Minibinder design against an archaeal CHAD domain-containing protein

The starting design is a 75-residue minibinder that lays its first two helices against a mostly helical patch of the target, a CHAD domain-containing protein from Archaea.

Target: MPPVRKLLEKVKARFAKRKSAKKERVLGKIRKLKDELRGLNVNIAFYENAIDELASALEISKGAKTTMAITLQRKDLERRLKDSRSALSSFKTRRNEILRSIGEKSLGYS

Starting design: MSKKEKEIKKLKKEIRKLMRKLLKNAKGDEDKIEKIFAELRKMLKVLFSGGGDLDKIIKDLKKIKKKLEKMLAKQ

On binder helix 1, Lys12 and Arg16 form salt bridges with target Glu53, while Arg16, Arg20 and Leu23 rest against target Ile60. Helix 2 lines up Ile33, Phe37, Leu40, Leu44, Leu47 and Phe48 along the target surface from Ile70 past Ala57 to Ala50, and its Glu34 and Arg41 hydrogen-bond to target Gln73. All structures and outcomes here are computed, with nothing measured in a laboratory. Each trial mutates the parent, meaning the best design so far, and is compared with it.

1. G28D+R41N gives a predicted gain. In the binder's loop, Asp28 settles against target Lys65, which glycine only grazed, and its negative charge plausibly suits the lysine. On helix 2, Asn41 gives up the arginine's hydrogen bond to target Gln73 but removes a positive charge near target Arg80. Either change could be responsible, and both carry forward.

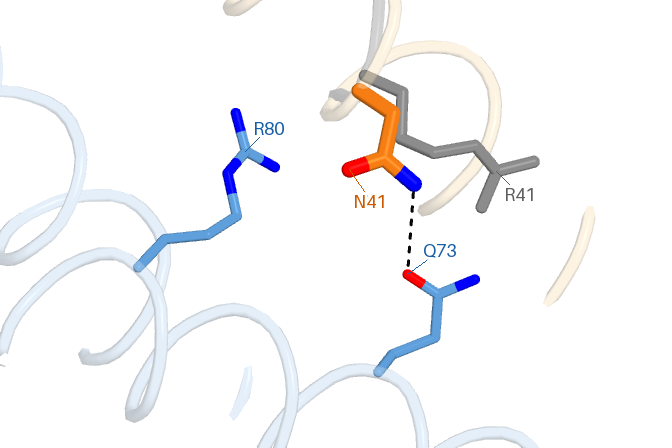
R41N beside target Gln73 and Arg80, with the old side chain gray, the new one orange and target residues blue. Throughout, dashed lines are the polar contacts of just the one model drawn; some don't hold up in repeat predictions, and the text doesn't count them.

2. With F48I, predicted affinity rises. Ile48 on helix 2 touches the same target residues as the phenylalanine: Phe46, Ala50, Glu53 and Leu54. Nearby, binder Leu44 now reaches target Leu54, and Leu47 gains a backbone hydrogen bond to target Asn49. The smaller side chain may let the helix seat more closely, and it is kept.

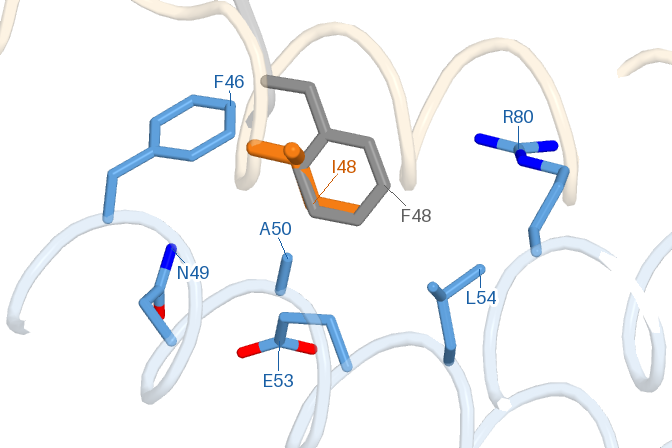
F48I among target Phe46, Ala50, Glu53 and Leu54.

3. L23Y+S49Y is a better predicted binder. Tyr23 on helix 1 keeps the leucine's contacts with target Ile60 and Ala64, extends to Ser61 and Ile70, and hydrogen-bonds to Gln73. Tyr49 on helix 2 meets target Phe46, where serine had no lasting contact. Binder Asp28 gains a salt bridge to target Lys65, though Phe37 loses target Ser61 and Ile70. Both rings appear to cover more nonpolar surface, so neither takes sole credit, and both join the parent.

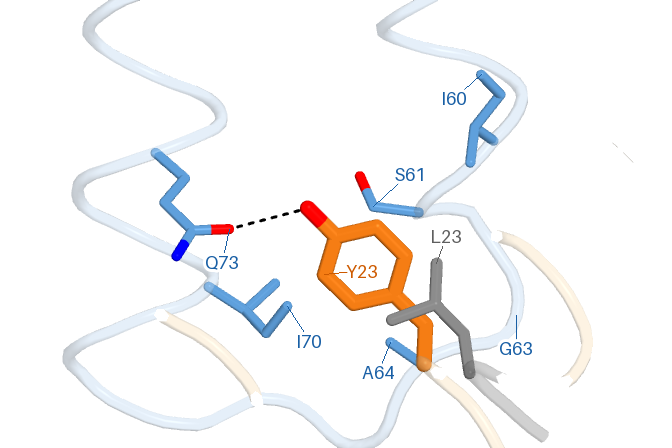
L23Y with target Ile60, Ser61, Ala64, Ile70 and Gln73.

4. R20W+L47Y brings a large predicted loss, and the binder can no longer be placed reliably. In the parent, Arg20 leans on target Ile60, and Leu47 lies against target Glu53 with its backbone bond to Asn49. Bulky rings may fit these sites poorly, but there are no dependable new contacts to confirm it.

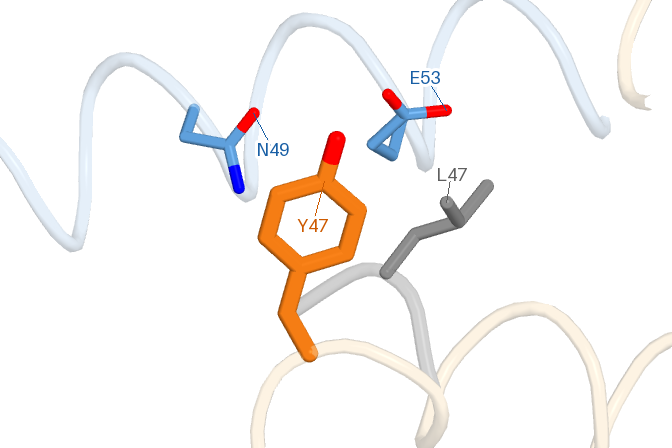
L47Y laid onto the parent's pose, near target Asn49 and Glu53.

5. Predicted affinity falls with R16G+L40E. Gly16 loses the salt bridge to target Glu53 and most of the contact with Ile60, and glycine tends to weaken helices. Glu40 still meets target Ala57, but brings a charge to a nonpolar spot, which is probably costly. Binder Tyr23 also loses its hydrogen bond to target Gln73.

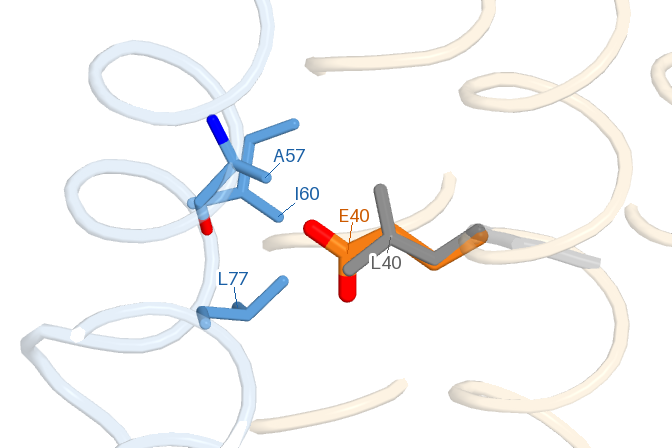
L40E facing target Ala57, Ile60 and Leu77.

6. R16M+K24L leaves predicted affinity about the same, so the parent stays. Met16 drops the salt bridge to target Glu53 but lies along Ser56 and Ile60. Leu24 only brushes target Gly63, where lysine had no regular partner. The salt bridge therefore seems dispensable, at least in this pairing.

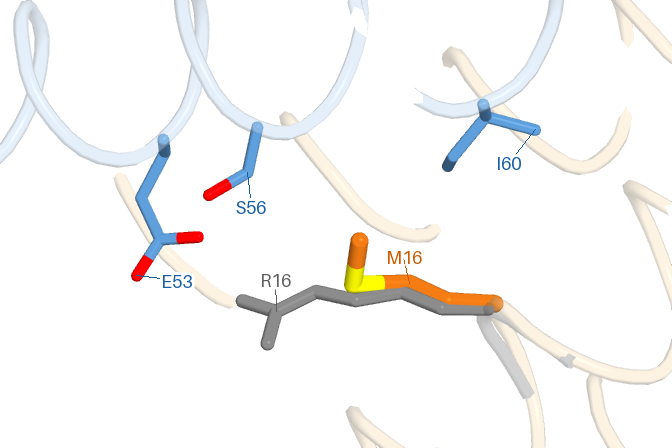
R16M near target Glu53, Ser56 and Ile60.

7. M19R+K27N is a much poorer predicted binder. On helix 1, Arg19 trades methionine's contact with target Ile60 for a salt bridge to Glu53, while loop residue Asn27 stays as peripheral as the lysine was. Binder Leu44 loses target Glu53 and Ala57, and Tyr23 loses Ser61. The added ion pair apparently cannot make up for the disturbed packing.

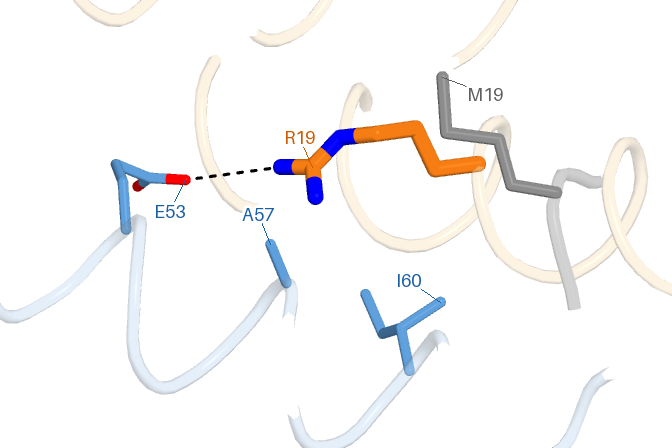
M19R with target Glu53, Ala57 and Ile60.

8. For K12Y+L47F, predicted affinity falls sharply and no dependable binding mode emerges. Tyrosine cannot reproduce Lys12's salt bridge to target Glu53, and phenylalanine puts a rigid ring where Leu47 meets that same glutamate. Either could be the cause.

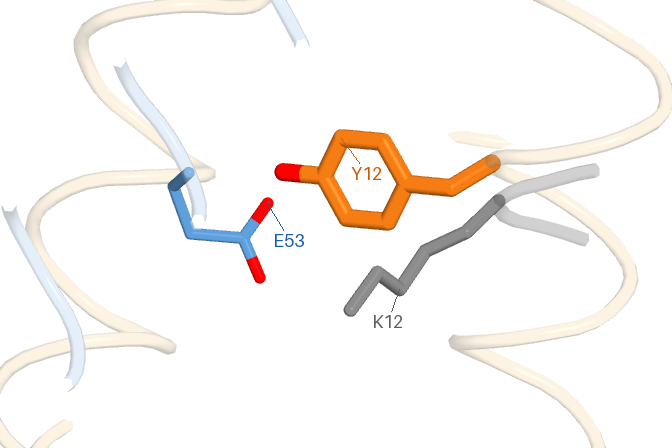
K12Y laid onto the parent's pose, beside target Glu53.

9. L40F+I48V produces a large predicted loss. Phe40 spreads beyond target Ala57 to Glu53, Leu54 and Leu77, while Val48 retains only a faint touch on Ala50. Binder Met19 loses target Ile60, Tyr23 loses Ser61, and Leu44 loses Glu53. The ring may push its neighbors out of place, and valine may be too short for its site.

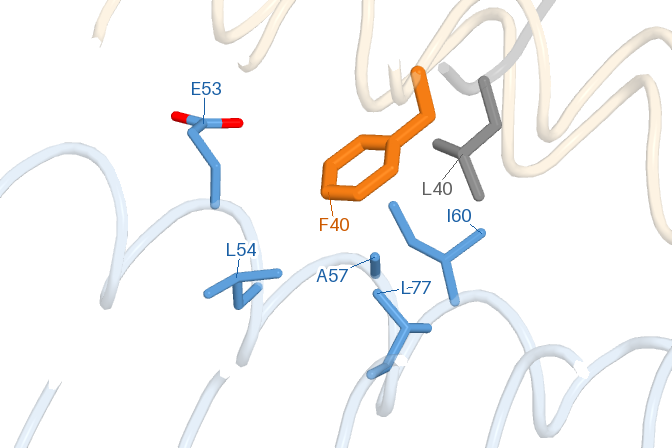
L40F among target Glu53, Leu54, Ala57, Ile60 and Leu77.

10. The result of R20N+Y23D is a predicted loss. The binder adopts a different pose, with Asn20 making no persistent contact and Asp23 pairing with target Arg100, outside the original patch. Both original residues touched target Ile60, so replacing them with short polar side chains probably removes an anchor for helix 1.

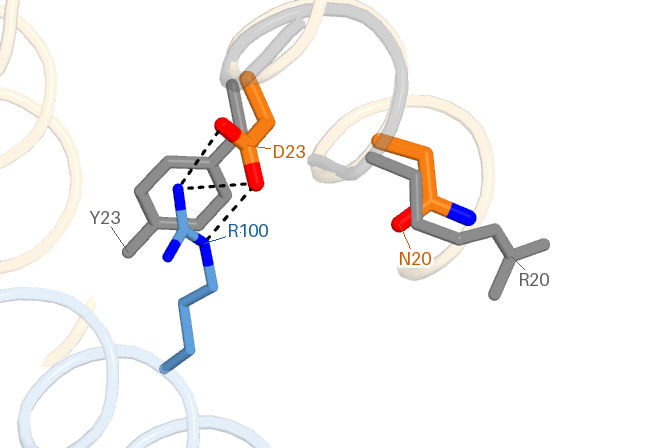
R20N+Y23D and target Arg100, with the parent binder laid onto the new pose.

11. I48L makes no appreciable predicted difference and is not adopted. Leu48 keeps target Ala50 and Glu53 but lets go of Phe46. The site seems to accept either of these equally sized aliphatic side chains.

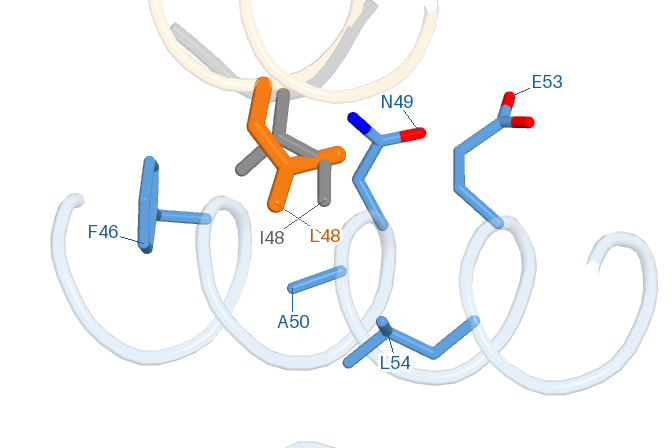
I48L with target Phe46, Ala50, Glu53 and Leu54.

12. Under R20D+L47E, predicted affinity drops steeply, leaving the binder's position uncertain. Asp20 lacks the long arm that arginine laid on target Ile60, and in the parent's pose Glu47 would sit against target Glu53. Lost packing and like-charge repulsion are both plausible causes.

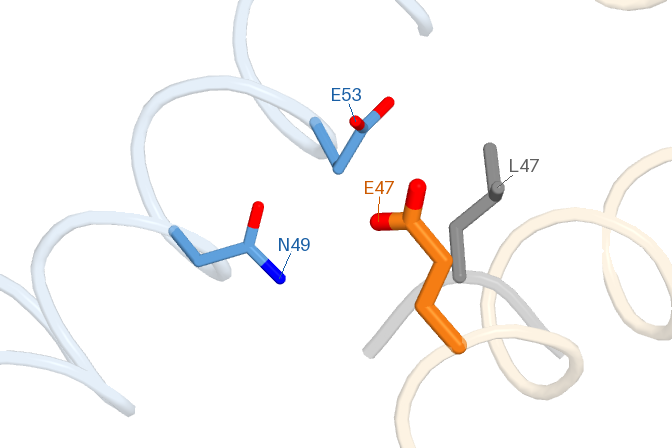
L47E laid onto the parent's pose, near target Asn49 and Glu53.

13. R16K+L47Y is a far poorer predicted binder. Lys16 preserves arginine's contacts and adds a hydrogen bond to target Ser56, and Tyr47 preserves leucine's. Elsewhere, binder Met19 loses target Ile60 and Asp28 loses its salt bridge to Lys65. The contacts hardly explain so large a drop. Suspicion falls on Tyr47, shared with trial 4, though it is never tested alone.

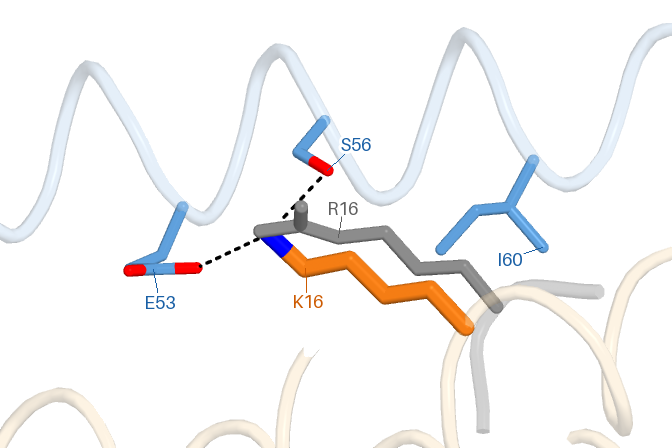
R16K with target Glu53, Ser56 and Ile60.

14. Y23G+E30I causes a large predicted loss, with no trustworthy model of the complex. Glycine removes the ring that spanned target Ile60 to Ile70, along with its hydrogen bond to Gln73. Ile30 replaces a helix 2 glutamate that touched target Ala69. The missing tyrosine is the likelier cause, in keeping with trial 10.

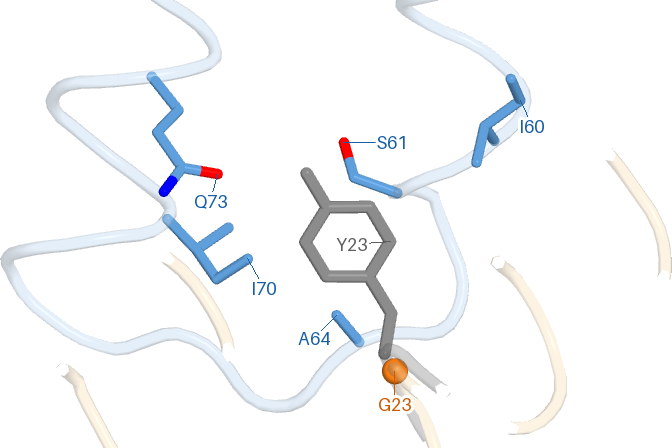
Y23G laid onto the parent's pose, with target Ile60, Ser61, Ala64, Ile70 and Gln73.

15. R20H+F37M lowers predicted affinity. His20 only skims target Ile60, while Met37 on helix 2 keeps Gln73 but leaves Leu77 for Ala69 and Ile70. Binder Arg16 loses its salt bridge to target Glu53, and Tyr23 its hydrogen bond to Gln73. The rearrangement seems to cost more than its new contacts return.

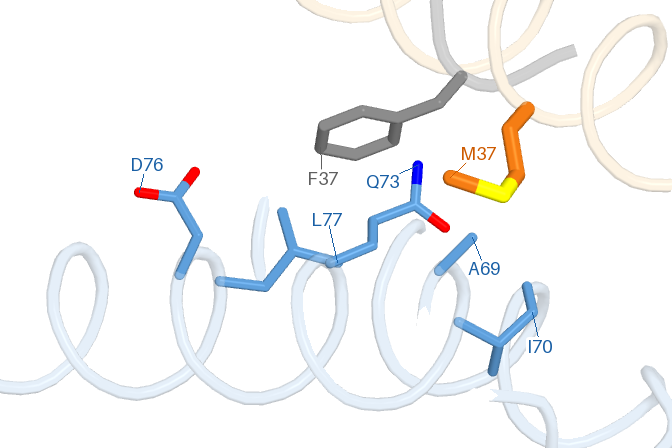
R20H+F37M, showing Met37 with target Ala69, Ile70, Gln73 and Leu77.

16. E34D+L40I is a poorer predicted binder. Asp34 forms a hydrogen bond to target Gln73, which the parent's glutamate only grazes, but Ile40 largely withdraws from target Ala57. Isoleucine branches closer to the backbone and may not reproduce leucine's fit. Both new residues also favor helices less than those they replace.

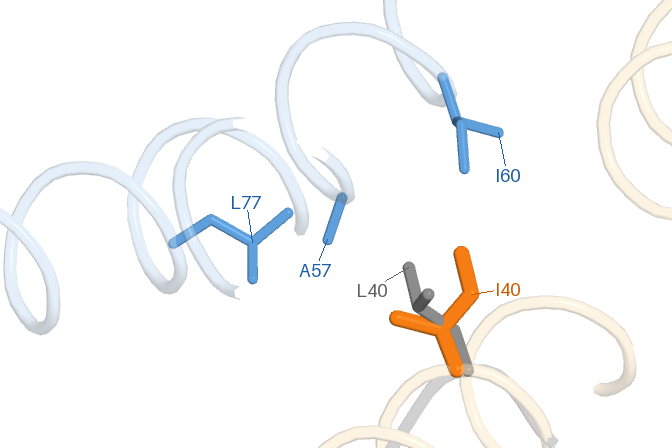
L40I near target Ala57, Ile60 and Leu77.

17. With D28P+I48Y comes a large predicted loss, and the binder has no convincing placement. Proline removes the loop's salt bridge to target Lys65 and restricts its backbone. Tyr48 returns a ring to the site by target Ala50 where phenylalanine did worse than isoleucine, so both mutations may contribute.

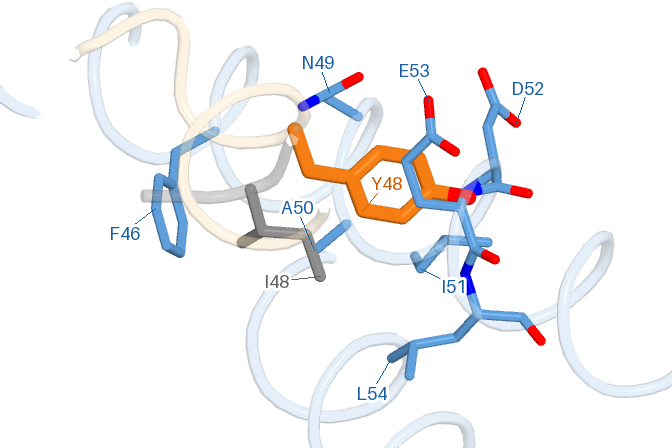
I48Y laid onto the parent's pose, near target Phe46, Ala50, Glu53 and Leu54.

The best design comes from trial 3 and carries L23Y+G28D+R41N+F48I+S49Y. It is a far better predicted binder than the start, and its interface is modelled with confidence.

Final design: MSKKEKEIKKLKKEIRKLMRKLYKNAKDDEDKIEKIFAELNKMLKVLIYGGGDLDKIIKDLKKIKKKLEKMLAKQ

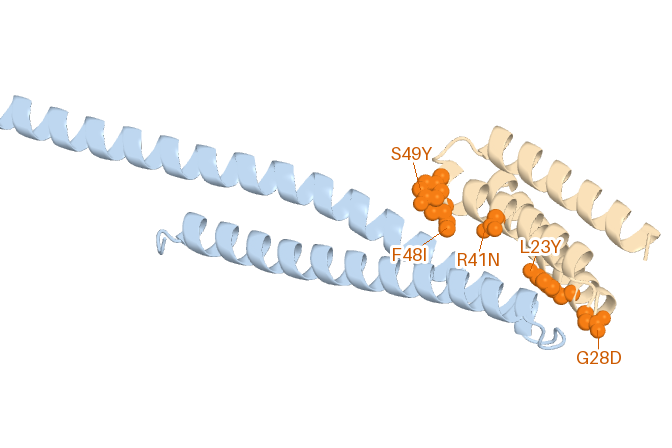
The final complex, with the target pale blue, the binder pale orange and side chains that differ from the start as orange spheres.

The predictions favor a well-fitted nonpolar face with polar partners at its edges. On helix 2, that means leucines at binder positions 40, 44 and 47 over target Ala57 and Glu53, Phe37 against target Leu77, and isoleucine or leucine at 48 by target Ala50. On helix 1, they favor long side chains at 16, 19 and 20 around target Ile60, and Tyr23 reaching across to Ile70 and Gln73. At the edges, the best design pairs Lys12 with target Glu53, Asp28 with Lys65, Asn41 with Arg80 and Tyr49 with Phe46.

They disfavor rings at binder positions 40, 47 and 48, acids at 40 and 47, short residues at 20 and 23, and giving up packing for an extra salt bridge or hydrogen bond. Only position 48 is tested by single mutations, so the other preferences remain inferences from paired changes and modelled contacts.